# Designing a minibinder against TsaE

The surface our binder covers is an exposed beta strand, the loops around it and a neighbouring helix that mixes leucines with acidic side chains. It belongs to the tRNA threonylcarbamoyladenosine biosynthesis protein TsaE, from Bacteria candidate phyla.

Here is the target: MIPDFTMKRKTKNARETKALAKQILKNHPKHKIWLLYGDLGAGKTTFVKGLGRALGLRESQIKSPTFTFVVEFEPLIHYDLYRLDALDDLTLELLNEHLATGKRVVIEWPEKIERHLTLPHLKIRFSHEGGDQRSIEIS

And here is the starting binder, 68 residues long: MRPRLLDVAVREEVDRDGRRRFIFGFRFRFPDRDDDDDDRRRRRSVRYYVLSDDIRDPRRRARRLARA

Computed backbone of the complex, before any changes:
């Protein structure tokens, strides 16, 4: 039997998506690993801006990385694996070092690394619902 | 207002084809206009990690990251 951990939310705009990140942080303080799934423009980076703000960062510090695949802040480490062609030992070593710090790690495009995670984590899936609306599923 | 580059770290791996792959770690300290917060928080840095197959341009990469 699998317990029902799925929570579904709809958001109307970027502000609500950012606010949801704060709510999830409050509700899941022990989950240090957050995996963000969804297509380009589905709200993942907007969500990370909300998370970062809830952790004391300025939103301007959090940007969609074009050439950067990892940014480490004091309260939060942000991975974006969109451009990673294949998982390599260098990336796994870096991830393991970051996980050992105890900092919260949020990973956009986690498909290539998810099967290598043995620690508890949140899966957060973003979908378009038409216009500025998003559907966000947490499990 | 430009962030200050504190250090550059390099991690290197050689793949099976003999190609060198790198992760560059660039640590910056960003200036803050307000002095109302805890000094320890303001002294904290941000570290950017970048994949590369070319070791020759870490300073150029750092300048691009600082502008972004």
């Amino acid at each position: 039997m699998i317990p029902d951990f799925t929570m579904k939310r709809k958001t109307k705009n970027a502000r609500e998506t950012k606010a949801l990140a704060k709510q999830i942080l409050k509700n899941h303080p022990k989950h240090k690993i957050w995996l963000l799934y969804g297509d380009l423009g589905a709200g993942k980076t907007t969500f990370v801006k909300g998370l970062g703000r809830a952790l004391g960062l300025r939103e301007s510090q959090i940007k969609s990385p074009t050439f950067t695949f990892v940014v480490e802040f004091e309260p939060l480490i942000h991975y974006d694996l969109y451009r990673l062609d294949a998982l390599d030992d260098l990336t796994l070593e870096l991830l393991n070092e970051h996980l050992a710090t105890g900092k919260r790690v949020v990973i956009e495009w986690p498909e290539k690394i998810e099967r290598h995670l043995t620690l508890p984590h949140l899966k957060i899936r973003f979908s378009h619902e038409g216009g500025d609306q998003r559907s966000i599923e947490i499990s | 207002m430009r962030p200050r580059l504190l250090d550059v770290a390099v991690r290197e791996e050689v793949d099976r084809d003999g190609r060198r792959r790198f992760i560059f770690g660039f640590r910056f300290r960003f200036p803050d206009r307000d002095d109302d917060d805890d000094d320890r928080r303001r002294r904290r840095s941000v570290r950017y990690y970048v994949l590369s197959d070319d070791i020759r341009d870490p300073r150029r990469r750092a300048r691009r990251l600082a502008r972004a």

All structures and binding outcomes here are computational predictions, and none has been measured. At each step a script edits the running best, initially the starting binder. Residues are the binder's unless marked as the target's.

1. R11W/R44E/V46R underperforms by a wide margin in silico. Beforehand, R11 forms a salt bridge with target E97, V46 rests on target F73, and R44 grazes target E74. The variant cannot be placed reliably, so lost charge pairing and lost hydrophobic packing are only plausible causes.

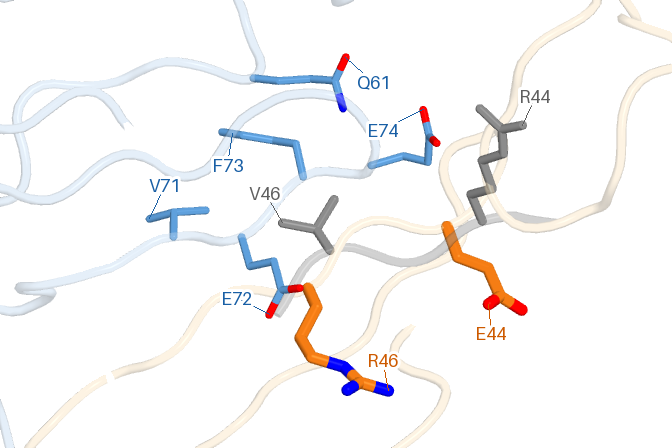
V46R and R44E on the earlier pose near target E72, F73 and E74, with old side chains gray, new ones orange and target residues blue. Dashes in these pictures mark polar contacts in a single prediction; the text goes by what most predictions agree on, which may be fewer bonds.

2. With R44Y/A68N, predicted binding is reduced. R44 and A68 only brush target E74 and K63, respectively, yet the variant has no dependable binding position. Such light contacts do not explain the result.

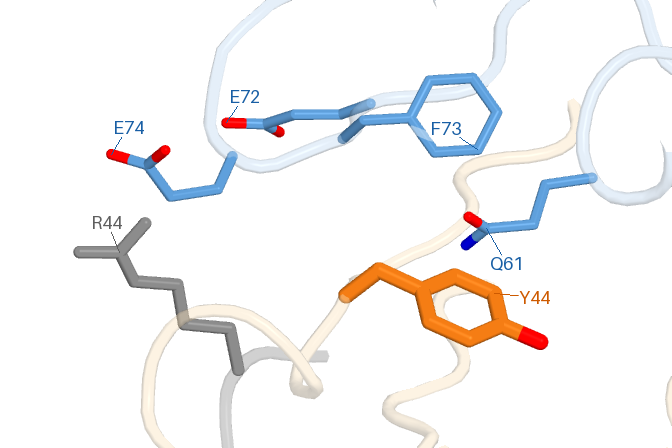
R44Y on the earlier pose, beside target E72, F73 and E74.

3. E13R/D35G improves predicted binding and becomes the running best. On the first strand, E13 sits near target D89, acid beside acid. R13 gives up a hydrogen bond to the backbone of target L90, but still packs against that leucine and gains a salt bridge to target E93. Better charge matching is the likely reason, although D35G, in a loop without lasting target contact, may contribute.

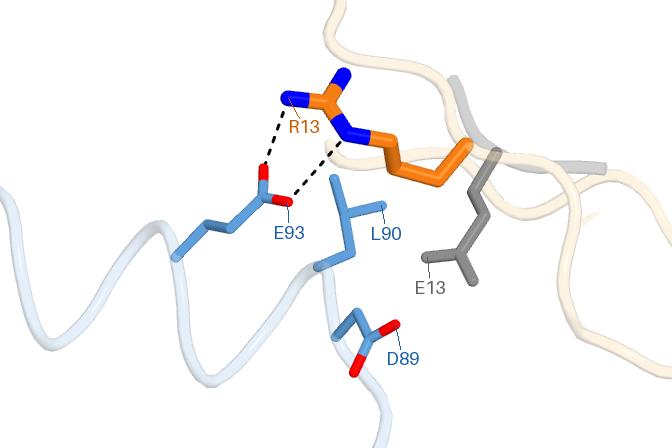
E13R with target D89, L90 and E93.

4. E12S/Y48F leaves predicted binding essentially unchanged and is not kept. Position 12 skims target L90 either way. On the third strand, F48 retains packing on target V71 but not T68, while R11 picks up target L90.

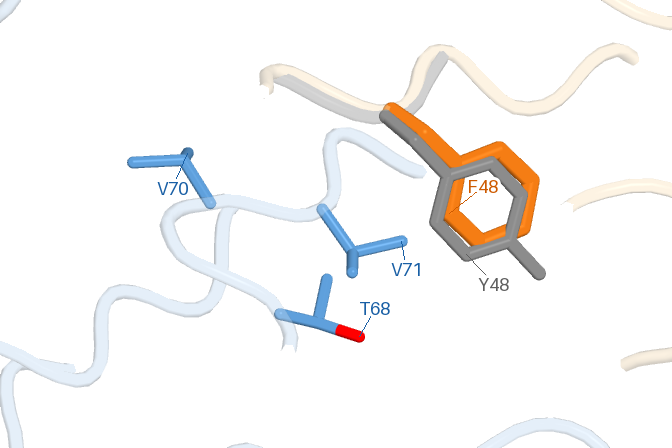
Y48F with target T68, V70 and V71.

5. R21E/F22K underperforms in silico. Both second-strand residues start at the fringe of the interface. E21 now presses against target D88, suggesting charge repulsion, and I23 loses its packing on target L94. K22, like F22, hardly reaches target L90.

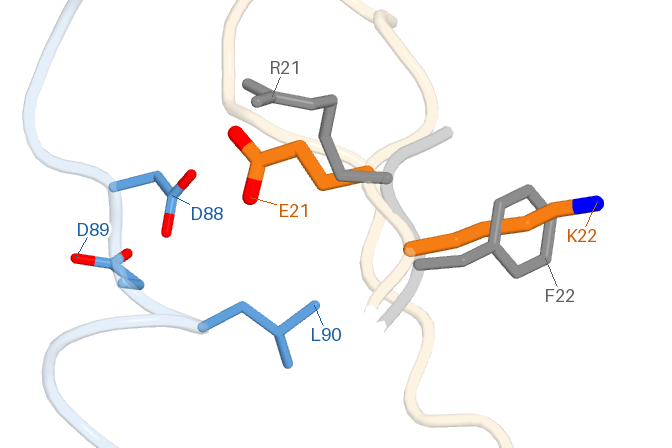
R21E and F22K with target D88, D89 and L90.

6. For R21Y/I23P/Y49L, predicted binding is greatly reduced. In the running best, I23 packs against target F69, L90 and L94. Y49 lies against target F69, V70, L94 and H98 and hydrogen-bonds to target E72 and H98. No reliable complex emerges, perhaps because proline disrupts the second strand and leucine cannot replace tyrosine's ring and hydroxyl.

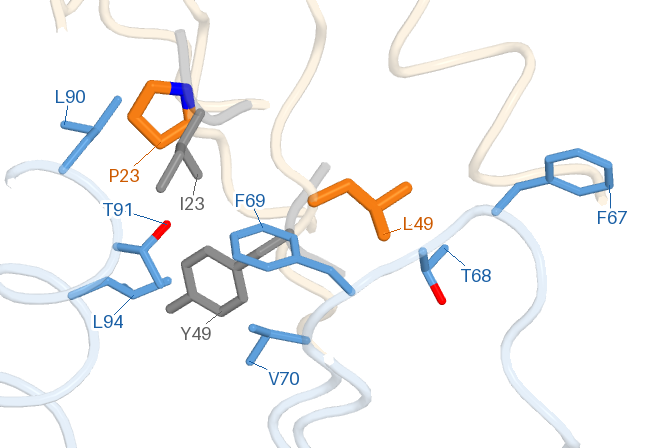
Y49L and I23P on the earlier pose, with target F69, V70, L90 and L94.

7. L51Q/R61Y performs about the same in silico, so the running best stands. Q51 preserves the leucine's packing on target F69 and adds hydrogen bonds to target D88 and T91. Y61, on the binder's helix, just reaches target F67. These added contacts bring no evident net gain.

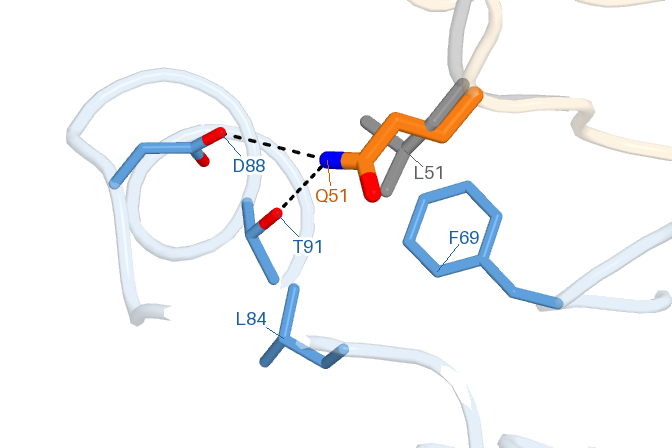
L51Q with target F69, D88 and T91.

8. R21Y/Y49V underperforms heavily in silico. Its placement is uncertain even with I23 intact, so proline is not needed for a loss like that in step 6. Since R21 is peripheral, the likelier cause is that valine is too short and nonpolar to make Y49's contacts.

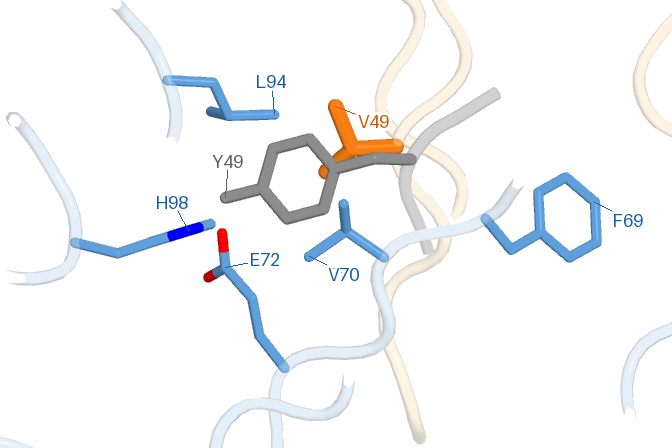
Y49V with target F69, V70, E72, L94 and H98.

9. With Y48F/A68L, predicted binding is about unchanged, and neither edit is carried forward. F48 covers target T68 and V71 as tyrosine does, suggesting the hydroxyl is dispensable here. The last residue's hydrogen bond to target K63 uses the binder's backbone and survives the swap.

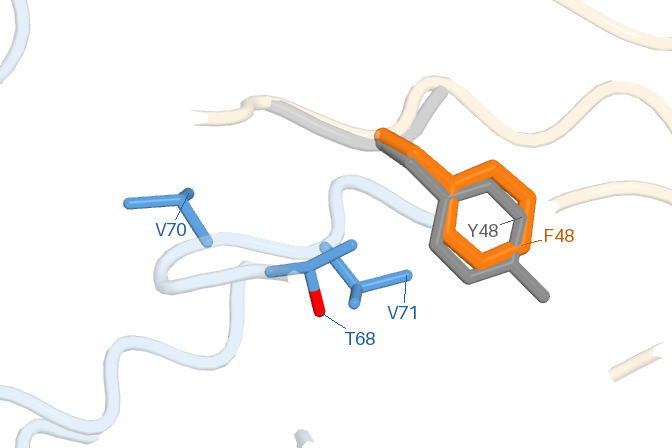
Y48F beside target T68, V70 and V71.

10. I23V/Y49L sharply reduces predicted binding. Both edits shrink side chains that meet target F69 and L94, and the model finds no convincing arrangement. A reasonable inference is that this shared hydrophobic patch is left underfilled, with tyrosine's polar contacts gone too.

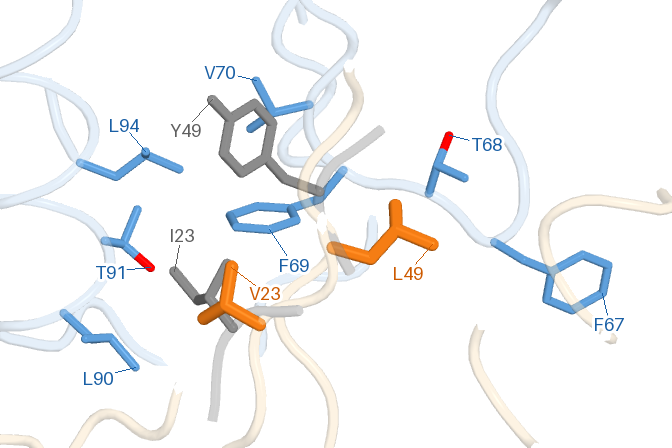
Y49L and I23V on the earlier pose, near target F69, L90 and L94.

11. R11I/R13N/Y49V falls far below the running best in silico. It removes the arginines that pair with target E97 and E93, along with the central tyrosine. Without a trustworthy complex, we cannot divide the loss among them.

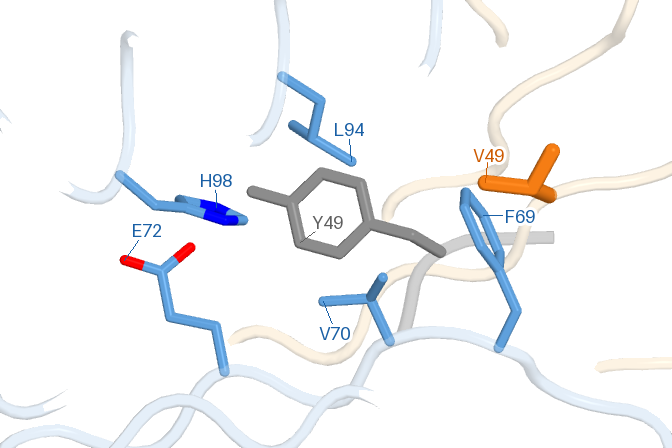
Y49V on the earlier pose, with target V70, E72, L94 and H98.

12. R59P/R61Y/R64A outperforms by a wide margin in silico and becomes the running best. The three helix arginines offer the target almost no contact. Now Y61 and A64 pack against target F67, joined by V50 and L65, while P59 stays off the interface. Shedding long, charged side chains may let the helix settle around that ring. R61Y brings no gain alongside L51Q in step 7, so the combination probably matters.

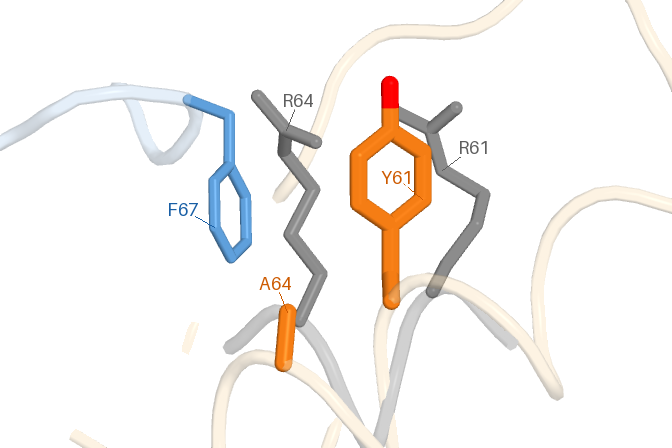
R64A and R61Y with target F67.

13. With S45L/L51Q, predicted binding is improved, and both edits are carried forward. Q51 keeps the packing on target F69 and hydrogen-bonds to target T91. S45 grazes target E72, and L45 extends that light touch to target F73 and E74. Nearby, R43 gains packing on target G56 and a backbone hydrogen bond to target Q61. Glutamine seems suited to this partly polar site, but neither edit can take sole credit.

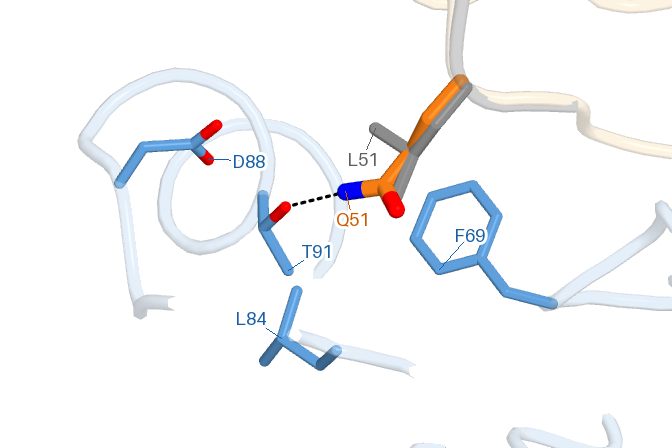
L51Q beside target F69, L84, D88 and T91.

14. F28L/R41A/Y48F greatly underperforms in silico. The variant has no reliable placement, which the contacts do not explain: F28 and R41 lack a steady target partner, and Y48F is tolerated in steps 4 and 9. An effect on the binder's own fold is possible.

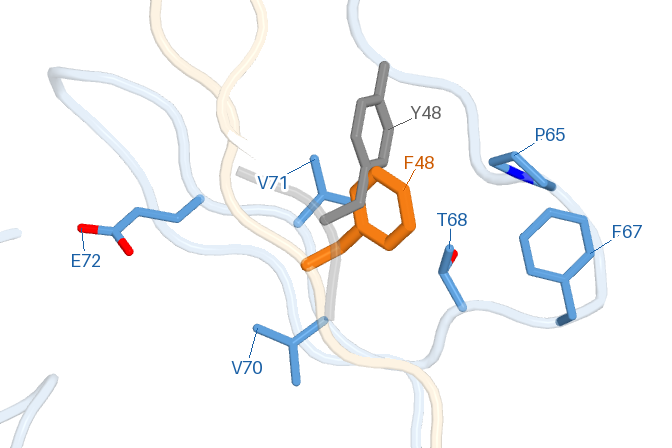
Y48F on the earlier pose, with target F67, T68 and V71.

15. Predicted binding is steeply reduced by R47E/Y49F. R47 pairs backbone to backbone with target E72, which also hydrogen-bonds with Y49. The edits put an acid near that glutamate and remove tyrosine's hydroxyl. Either could hurt, but the modelled complex is too uncertain to say which.

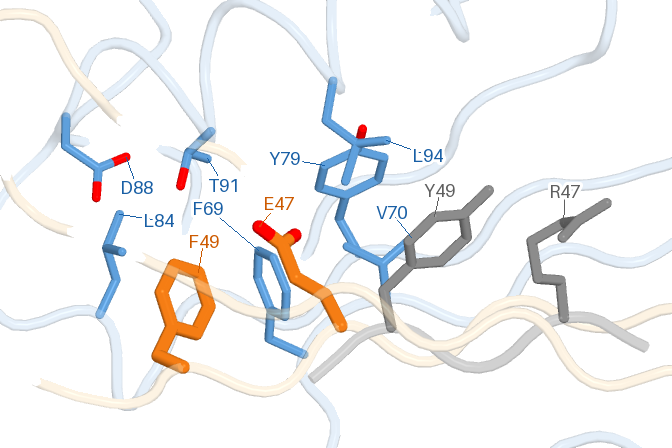
Y49F and R47E on the earlier pose, with target F69, V70 and L94.

16. Y48F/D53T underperforms severely in silico. F48 still meets target T68 and V71, and loop position 53 has no stable target contact before or after. Yet Y61, A64 and L65 all lose their packing on target F67. The loop edit may shift the helix, though a role for Y48F cannot be excluded.

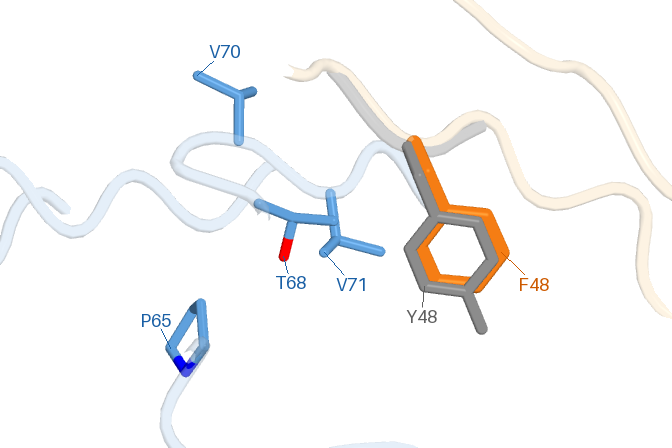
Y48F with target P65, T68 and V71.

17. E12Q/R43M/Y48M brings a large reduction in predicted binding. E12 is marginal, whereas R43 contacts target G56 and Q61, and Y48 covers target T68 and V71. Flexible methionine may be a poor substitute for the flat ring, but with three edits and no credible placement, that remains a guess.

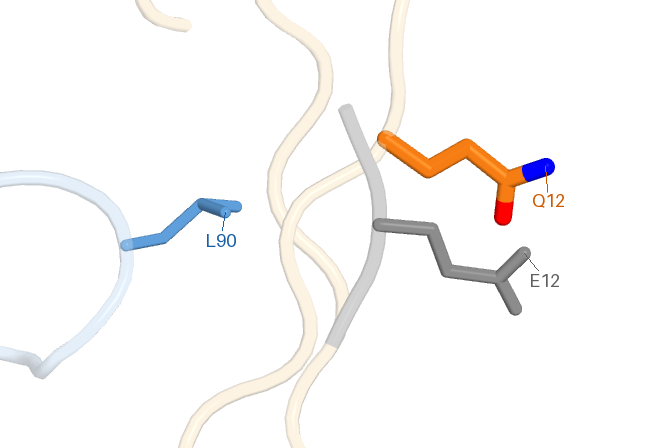
E12Q on the earlier pose, beside target L90.

18. F22Y/G25A makes no appreciable difference to predicted binding and is set aside. On the second strand, either ring at position 22 merely skims target L90, and position 25 stays out of steady contact.

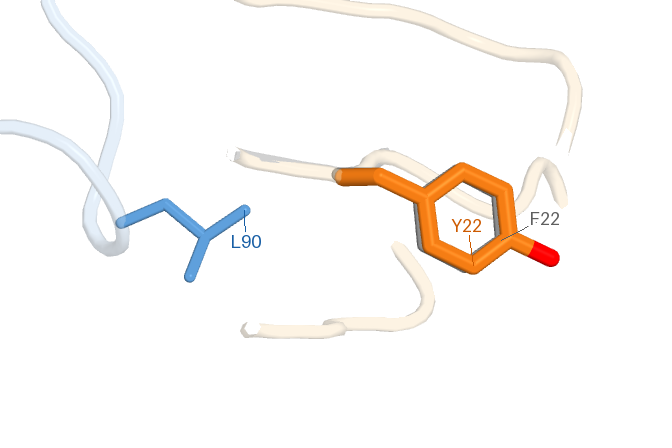
F22Y with target L90.

19. With R33G/R43K/Y61A, predicted binding is much reduced. Position 33 remains peripheral. K43 keeps the arginine's contacts, adding packing on target L57 and P75 and a hydrogen bond to the backbone of target L55. A61, however, scarcely reaches target F67, and losing that aromatic packing probably outweighs the loop's new contacts.

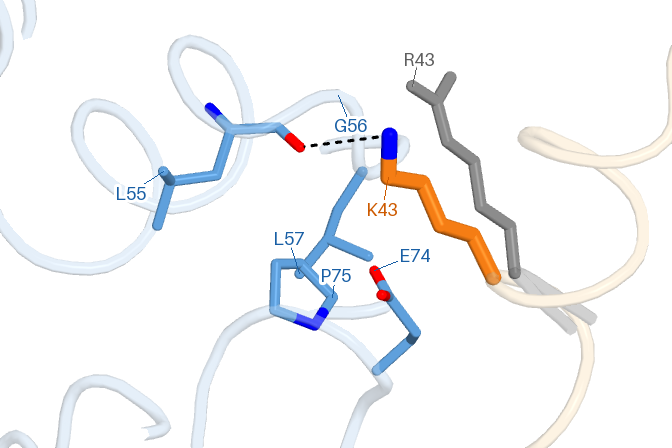
R43K with target L55, G56, L57 and P75.

The best design overall comes from step 13 and carries E13R/D35G/S45L/L51Q/R59P/R61Y/R64A. It far outperforms the start in silico, and its interface is predicted with confidence.

Its sequence is: MRPRLLDVAVRERVDRDGRRRFIFGFRFRFPDRDGDDDDRRRRRLVRYYVQSDDIRDPPRYARALARA

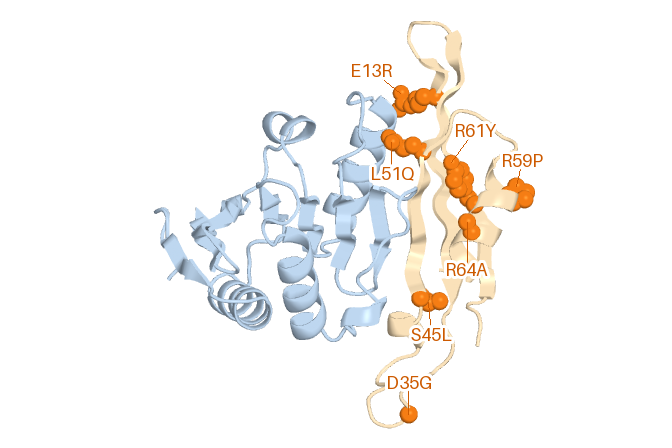
The final complex, with the target pale blue, the binder pale orange and side chains that differ from the start as orange spheres.

So what does this target want? The predictions favor a binder strand that pairs with target F69, V70 and E72 through the backbones of R47 and Y49. They favor tyrosine at 49, for both packing and hydrogen bonding: every variant replacing it does far worse, though each carries other edits. Around it, the modelled interface uses hydrophobic I23 and V46, an aromatic ring at 48, and glutamine at 51, where leucine also fits.

On the flanks, the predictions favor arginines at 11 and 13, facing target E97 and E93, and a cluster around target F67 made of aromatic Y61, small A64 and hydrophobic V50 and L65. They argue against acids near target D88 and D89, against shrinking the tyrosines at 49 and 61, and against assuming that a residue outside the interface is free to change.